# A nanobody against a PepSY domain-containing protein

The target is a PepSY domain-containing protein from Xanthomonadaceae.

Target sequence: MHETTNFDSAAWKSQRGAKPLDNQRGAMVPALANLISEGMPRADVIGVLGEPDSSDAAKGVDVYELGVSDAGIDEEYYEVRYQDGRVASRRWSRR

Starting nanobody, numbered sequentially along the chain: EVQLVESGGGVVQPGGSLRLSCVASRISIKDHFMAWYRQTPGNQRDWLATISPEGTPRYADSVKGRFTVSRDNAKNTVYLQMNSLRPEDTALYYCRDLTLGYWGQGTLVTVSS

Modelled complex:
Amino acid sequence: MHETTNFDSAAWKSQRGAKPLDNQRGAMVPALANLISEGMPRADVIGVLGEPDSSDAAKGVDVYELGVSDAGIDEEYYEVRYQDGRVASRRWSRR
Amino acid sequence: EVQLVESGGGVVQPGGSLRLSCVASRISIKDHFMAWYRQTPGNQRDWLATISPEGTPRYADSVKGRFTVSRDNAKNTVYLQMNSLRPEDTALYYCRDLTLGYWGQGTLVTVSS
Repeated sequence: MHETTNFDSAAWKSQRGAKPLDNQRGAMVPALANLISEGMPRADVIGVLGEPDSSDAAKGVDVYELGVSDAGIDEEYYEVRYQDGRVASRRWSRR
Repeated sequence: EVQLVESGGGVVQPGGSLRLSCVASRISIKDHFMAWYRQTPGNQRDWLATISPEGTPRYADSVKGRFTVSRDNAKNTVYLQMNSLRPEDTALYYCRDLTLGYWGQGTLVTVSS
């Protein structure tokens, strides 16, 4: 049984703008599934995760850059989709 | 070890009130986002309320107007005042530190006639 205490808001926020090879957010993403919950207002998510690296207002999506995966080359992203200003879904993706 | 300990749960009749407390130890919560969740058997934990470090509350639609979240930073404590309780409010209630990701152990609320 793993401890569930590996998220740290200050550590997460400090990674904004980090170079992809230096960004350490990826290790914290497993904790976000239990932290960023459906129905939470965007203002609270921003309070916890800080400003997104990019946003698509037309699609209602905020994007947080995670850096390069442990496997090597692909940049990863954590996407938060909102509907009516509240979390509707979250997605961990690669490009 | 960091702990969040909820208390104040119990059995209450419909229309009644309860006040839940969540006391943190080994961390200070004064600069943290704190939240309340609840869970019924077989379901995910549902977000109910968040209170910002500055004291700004936000609520899920299902509890807005009936529940009030507050904090007392001097006591390192978060509260959930629950009024006009209904049978569907029966659940295990959890406190959470959203800034560091810790959960409390939960306190049971049963609303039953």

All structures and binding effects described here are computed, not measured.

## CDR1 and the far end of CDR3

The first round tests F33L+Y102F, a variant predicted to be a weaker binder than the running best, which is the starting design. In the binder's CDR1, Phe33 lies against the target's helical residues Gly47 and Val48, whereas leucine only grazes these and Asp44. In CDR3, Tyr102 has no stable partner, and phenylalanine merely brushes the target's Thr4. This round cannot apportion the loss between the mutations, and neither is kept.

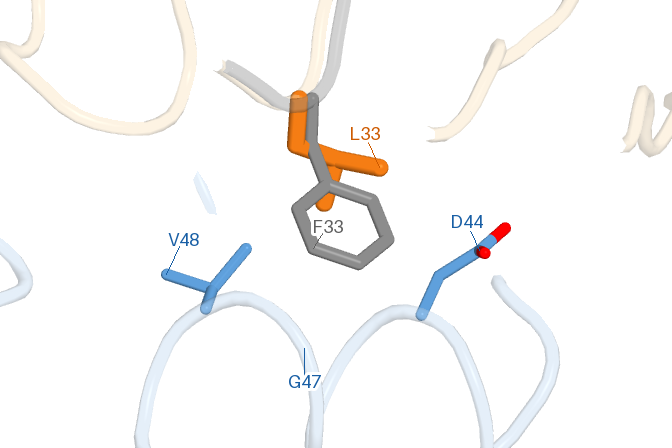
F33L beside the target's Asp44, Gly47 and Val48, with the old side chain gray, the new one orange and target residues blue. Throughout, dashed lines are the polar contacts of just the one model drawn; the text counts only contacts that most of the models share.

L100E likely makes the binder much looser than the running best. Leu100, in CDR3, rests against the target's loop residue Asp8, and with glutamate in its place the model cannot position the binder reliably. Repulsion between two neighboring carboxylates is a plausible cause.

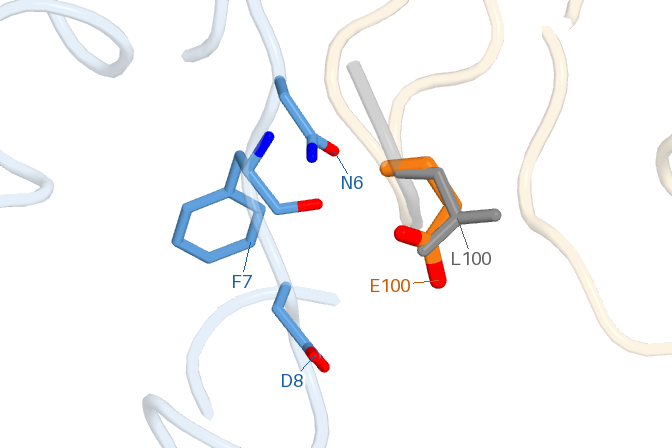
L100E with the target's Asn6, Phe7 and Asp8.

When F33L is applied alone, binding is expected to weaken. Leucine retains contact with the target's Gly47 but gives up Val48, and the binder's Lys64 comes near the like-charged Arg86 of the target. Glycine leaves the helix backbone exposed, and a flat aromatic ring probably covers such a surface better than a branched side chain does.

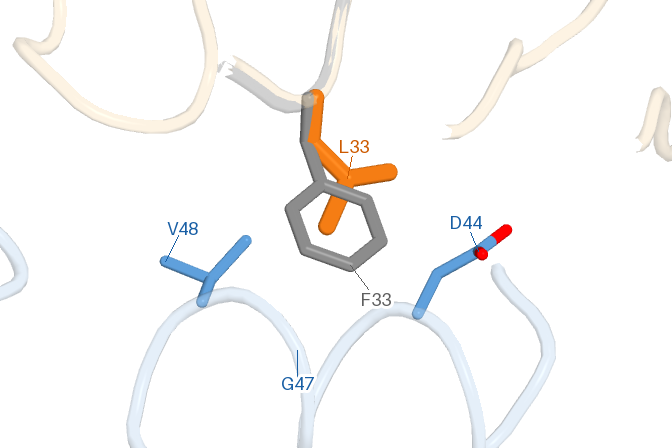
F33L with the target's Asp44, Gly47 and Val48.

Here Y102T lowers predicted binding sharply. No dependable binding mode emerges, although the binder's Tyr102 has no lasting contact with the target to lose. The contacts do not explain this result, though the ring may help shape CDR3.

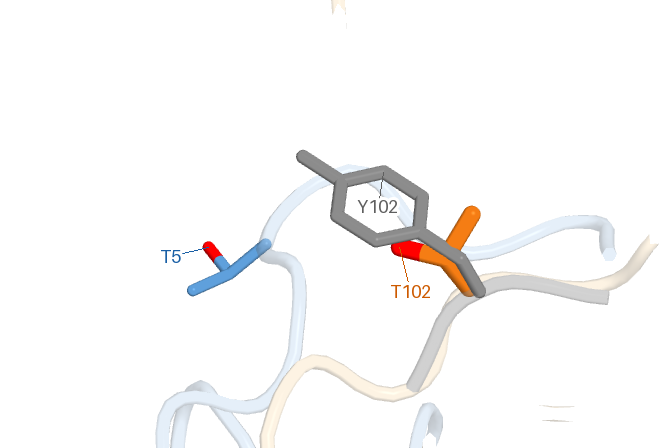
Y102T with the target's Thr5.

## The hydrophobic patch and its borders

The L98V change seems to hurt the modelled binding badly. Leu98 of CDR3 nestles against the target's Leu35 and Val48, and the valine variant has no well-defined placement. Valine is just as nonpolar in character but is shorter and branches nearer the backbone, so it probably cannot bridge those residues.

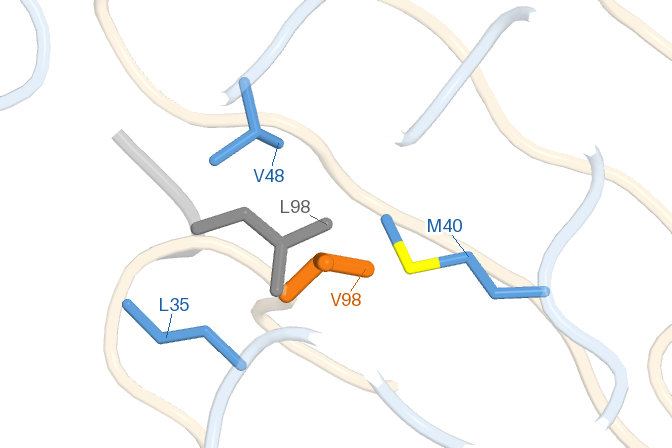
L98V with the target's Leu35, Met40 and Val48.

The prediction for T50R+L98V is, in short, much worse. Thr50, in CDR2, sits against the target's Asp44, and arginine could in principle pair with that acid, but the complex again remains uncertain. Since L98V alone is enough to cause this, the round shows only that Arg50 does not rescue it.

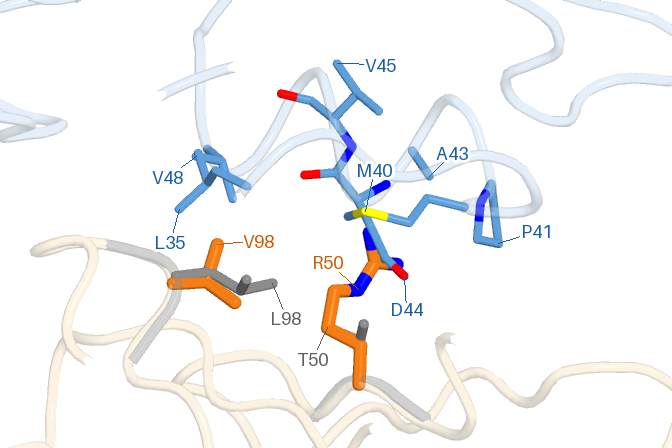
T50R+L98V laid onto the earlier design's pose, with target residues including Leu35, Asp44 and Val48.

The Y59K+R96F variant is predicted to be a far weaker binder than the running best. Tyr59 in CDR2 uses its backbone to hydrogen-bond with the target's Arg86, while Arg96 in CDR3 bonds to the backbone of the target's Asn34 and leans on Leu35. The variant has no convincing placement. Lysine would bring positive charge toward Arg86, and phenylalanine cannot donate arginine's hydrogen bond, so either could be responsible.

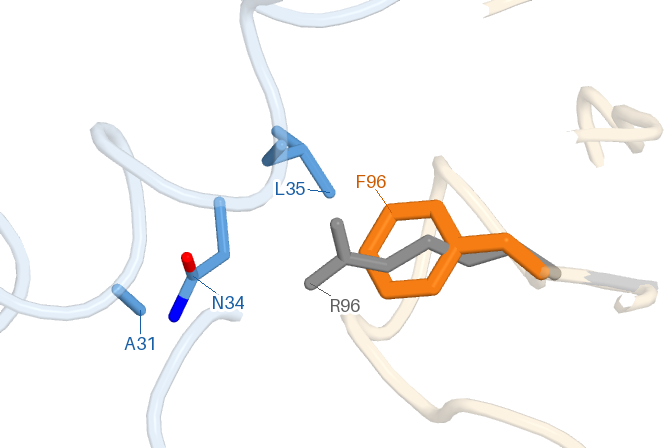
R96F laid onto the earlier design's pose, with the target's Ala31, Asn34 and Leu35.

## The CDR3 loop and the CDR2 edge

G101F likely leaves the binder far looser than the running best. Gly101 of CDR3 makes only glancing contact with the target's Phe7 and Leu35. With phenylalanine, the binder docks differently, and the ring lies against the target's Ala33, Tyr78, Arg90 and Arg91. These contacts replace the original binding mode, perhaps because the ring fits poorly within it.

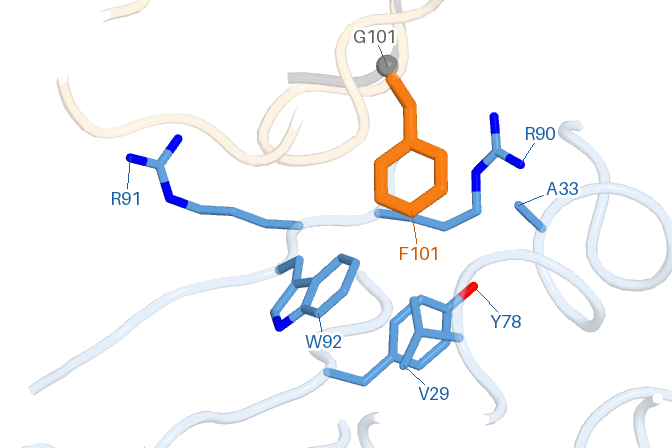
G101F with the old binder laid onto the new pose, among target residues including Ala33, Tyr78, Arg90 and Arg91.

When L100A+Y102S is applied, the modelled association weakens greatly, and no reliable complex forms. Alanine removes most of the side chain that meets the target's Asp8, while serine removes the ring at binder position 102. The result with Y102T suggests that losing the ring could suffice, so alanine's share is unknown.

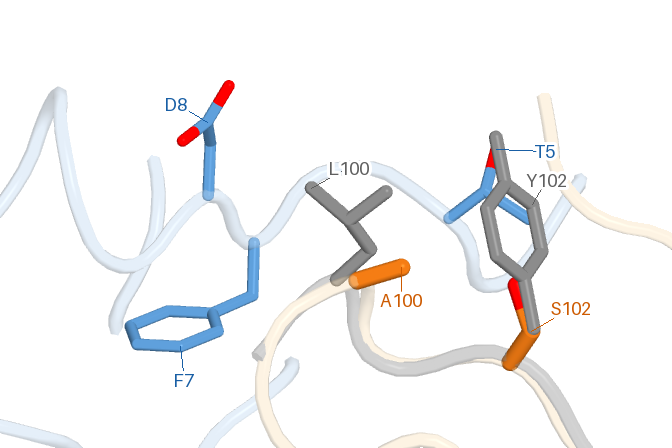
L100A+Y102S laid onto the earlier design's pose, with the target's Thr5, Phe7 and Asp8.

Here R58N+G101D raises predicted binding, and the variant becomes the running best. In CDR2, Asn58 preserves Arg58's packing against the target's Pro41 and Asp44, but exchanges the salt bridge to Asp44 for a hydrogen bond. Asp101 settles against the target's Phe7, which glycine scarcely reaches. The binder's framework Trp47 also gains contact with the target's Ser37, although Lys64 approaches the like-charged Arg86 of the target. Neither mutation can be credited alone, but the pair shows that a design can give up a salt bridge and still improve.

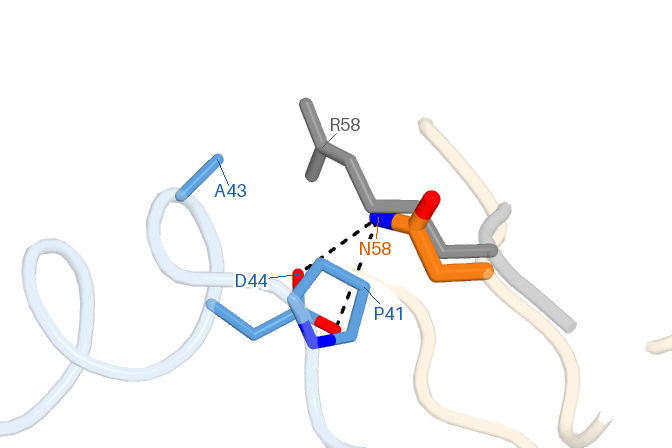
R58N with the target's Pro41, Ala43 and Asp44.

## Facing the Asp44 helix

The F33L change, made on the new running best, seems to hurt predicted binding severely. Earlier, the leucine variant still docks with reduced packing, but now its placement is unreliable. The ring's coverage of the target's Gly47 and Val48 appears important in both backgrounds, although the contacts do not reveal why the penalty grows.

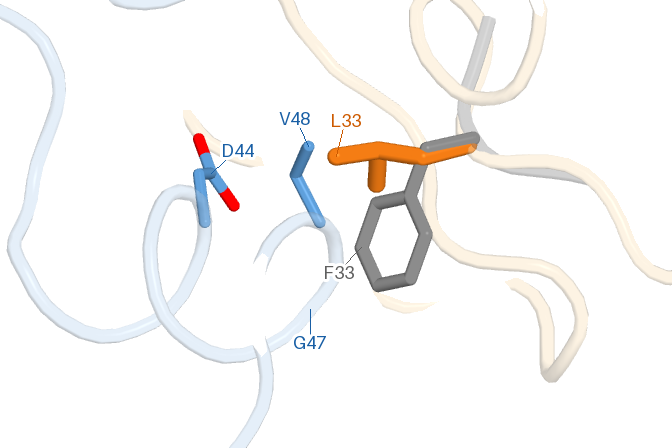
F33L with the target's Asp44, Gly47 and Val48.

For N58F, the computed verdict is much worse. Asn58 fits against the target's Pro41 and hydrogen-bonds to Asp44, and with phenylalanine the model finds no trustworthy arrangement. Both arginine and asparagine can donate a hydrogen bond to the carboxylate, whereas a phenyl ring probably shields it from water without supplying a partner.

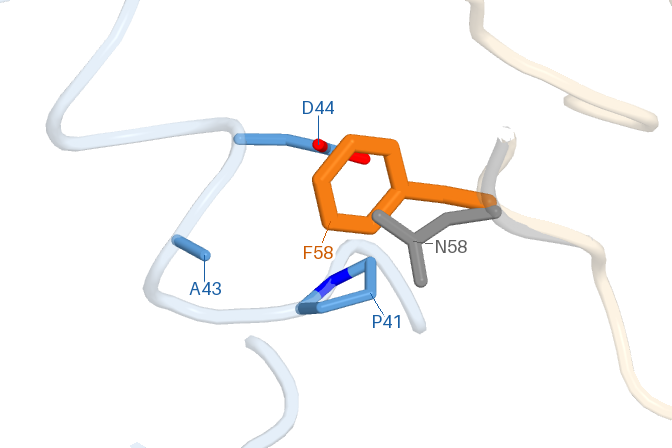
N58F laid onto the earlier design's pose, with the target's Pro41, Ala43 and Asp44.

## CDR3 along the target's N-terminal segment

The L100R variant is predicted to be a stronger binder than the running best, and it takes over that role. Arginine keeps leucine's packing against the target's Asp8 and adds a salt bridge to it. Together with the large loss for glutamate, this suggests that position 100 responds to charge: a long side chain supplies the packing, and a positive tip complements the acid.

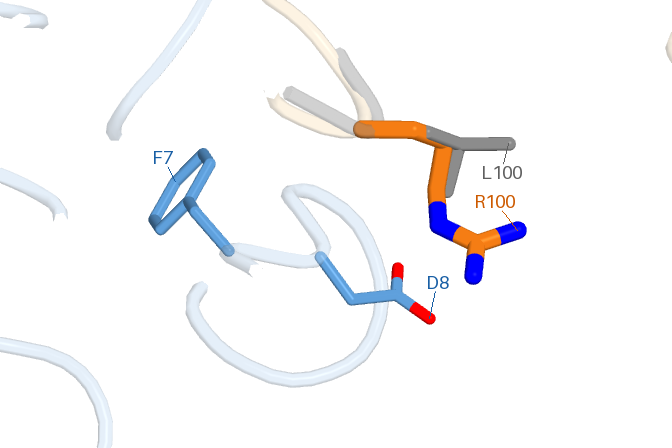
L100R with the target's Phe7 and Asp8.

L98F+D101S likely produces a much looser binder than the running best. Leu98's contacts with the target's Leu35 and Val48, and Asp101's with Phe7, give way to an uncertain complex. Phenylalanine may be too bulky where valine seems too short, but the accompanying serine prevents a firm conclusion.

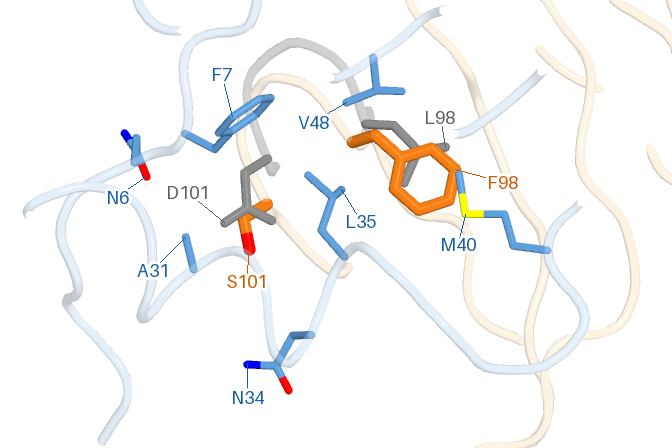
L98F+D101S with target residues including Phe7, Leu35, Met40 and Val48.

When T99S is applied, predicted binding strengthens, and the mutation joins the running best. Ser99 in CDR3 retains the main-chain hydrogen bond with the target's Ser9 but loses threonine's packing there. Its neighbors gain, as Leu98 reaches the target's Met40 and Arg100 hydrogen-bonds to the backbone of the target's Phe7. Removing a methyl group may let the loop seat more closely.

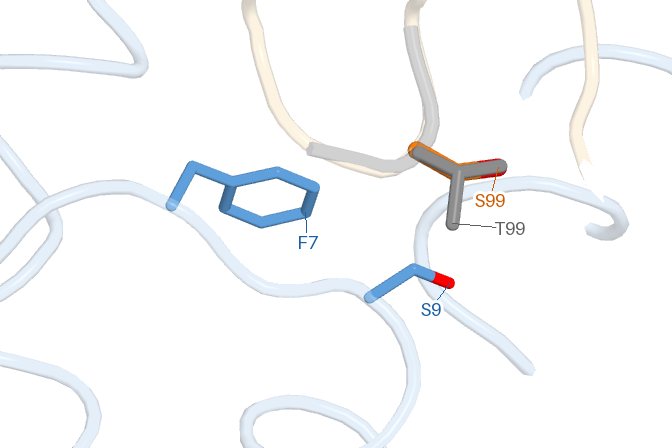
T99S with the target's Phe7 and Ser9.

## The helix face and the contacts around Leu35

Here F33D lowers computed binding steeply. Aspartate still touches the target's Val48 but leaves Gly47 uncovered. As with leucine, the loss of the broad ring probably matters, and a negative charge is also a poor match for a nonpolar patch near the target's Asp44.

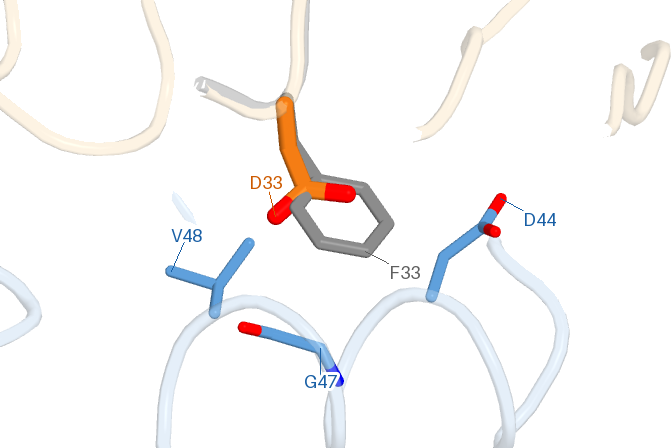
F33D with the target's Asp44, Gly47 and Val48.

The N58L change seems to do great harm to predicted binding. The model can no longer place the binder with confidence. Leucine resembles asparagine in size and branching but cannot hydrogen-bond to the target's Asp44, which suggests that polarity, more than bulk, is also the issue with phenylalanine.

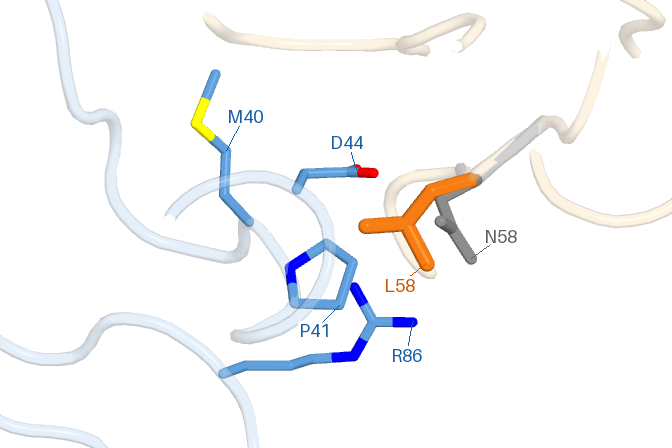
N58L laid onto the earlier design's pose, with the target's Met40, Pro41, Asp44 and Arg86.

Put briefly, T50G is predicted to be far worse. Thr50 presses against the target's Asp44, while glycine hardly reaches it. The binder's Trp47 also loses the target's Ser37, and Leu98 loses Met40. These wider losses suggest that this small side chain helps seat the surrounding interface.

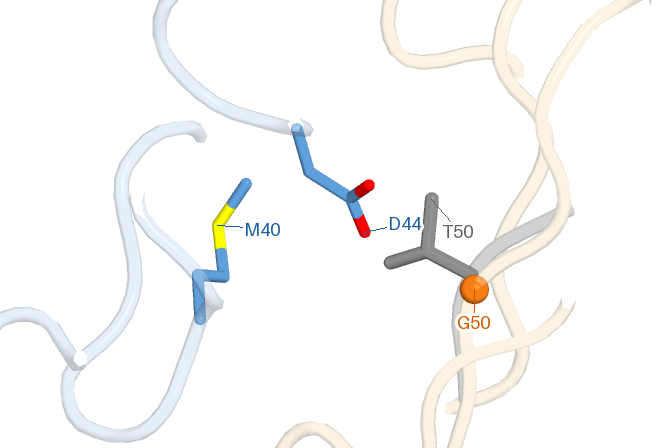
T50G with the target's Met40 and Asp44.

The R96A+D101I variant is expected to be a weaker binder than the running best. By now Arg96 hydrogen-bonds to both the backbone and side chain of the target's Asn34 and rests on Leu35, and alanine keeps none of this. Ile101 spreads across the target's Phe7, Ala31, Leu32 and Leu35, where Asp101 now contacts just Leu35. The binder's Tyr37 shifts from the target's Ser37 to the backbone of Leu35, and Leu98 loses Met40. The added nonpolar packing apparently does not repay these losses, though neither mutation is tested alone.

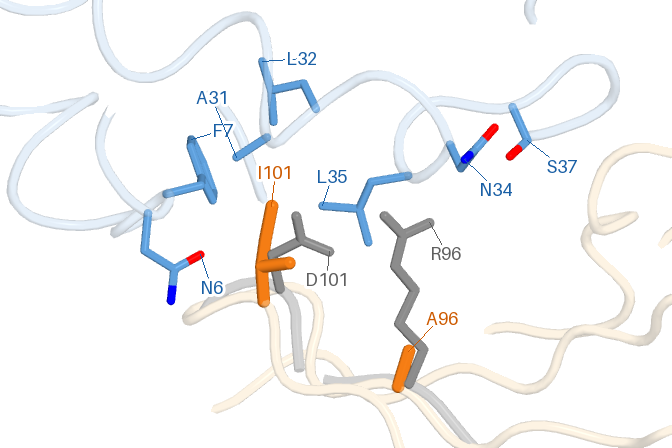
R96A+D101I with target residues including Phe7, Ala31, Leu32, Asn34, Leu35 and Ser37.

## What the target wants from a binder

The best design overall carries R58N+T99S+L100R+G101D. It is predicted to bind far better than the starting nanobody, with a confidently modelled interface.

Final sequence: EVQLVESGGGVVQPGGSLRLSCVASRISIKDHFMAWYRQTPGNQRDWLATISPEGTPNYADSVKGRFTVSRDNAKNTVYLQMNSLRPEDTALYYCRDLSRDYWGQGTLVTVSS

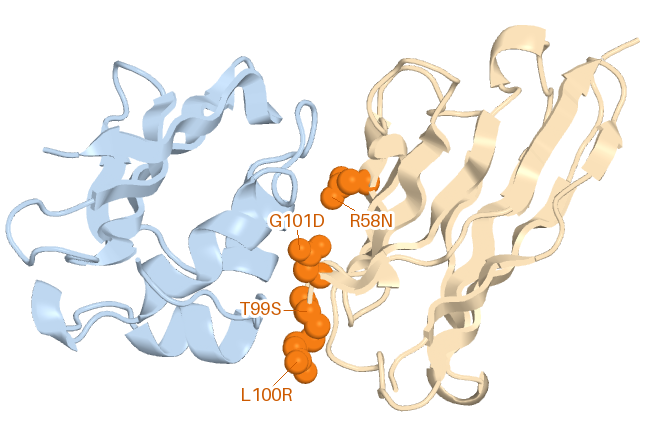
The whole final complex, with the target pale blue, the binder pale orange and side chains that differ from the start as orange spheres.

The predictions favor close nonpolar packing bordered by well-matched polar groups. Binder position 33 prefers an aromatic ring over the target's Gly47 and Val48, and position 98 prefers leucine among Leu35, Met40 and Val48. The target's Asp44 is best met by a hydrogen-bond donor at binder position 58, supported by Thr50. In CDR3, the favored arrangement has a small serine at 99 bonding through its backbone to the target's Ser9, and arginine at 100 pairing with Asp8. Arg96 appears worth keeping for its bonds to the target's Asn34, although it is changed only in pairs, and Asp101 likewise succeeds only in combination.

The binder's framework contributes too. Tyr37 bonds to the target's Ser37, Trp47 covers Ser37 and Gly39 through Pro41, and Asp61 forms a salt bridge with Arg86, but none of these positions is varied.

The predictions disfavor leucine or aspartate at binder position 33, glycine at 50, nonpolar side chains at 58, a shorter side chain at 98, negative charge at 100 and phenylalanine at 101. They also argue against small polar replacements for Tyr102, which seems to matter even without a steady contact of its own.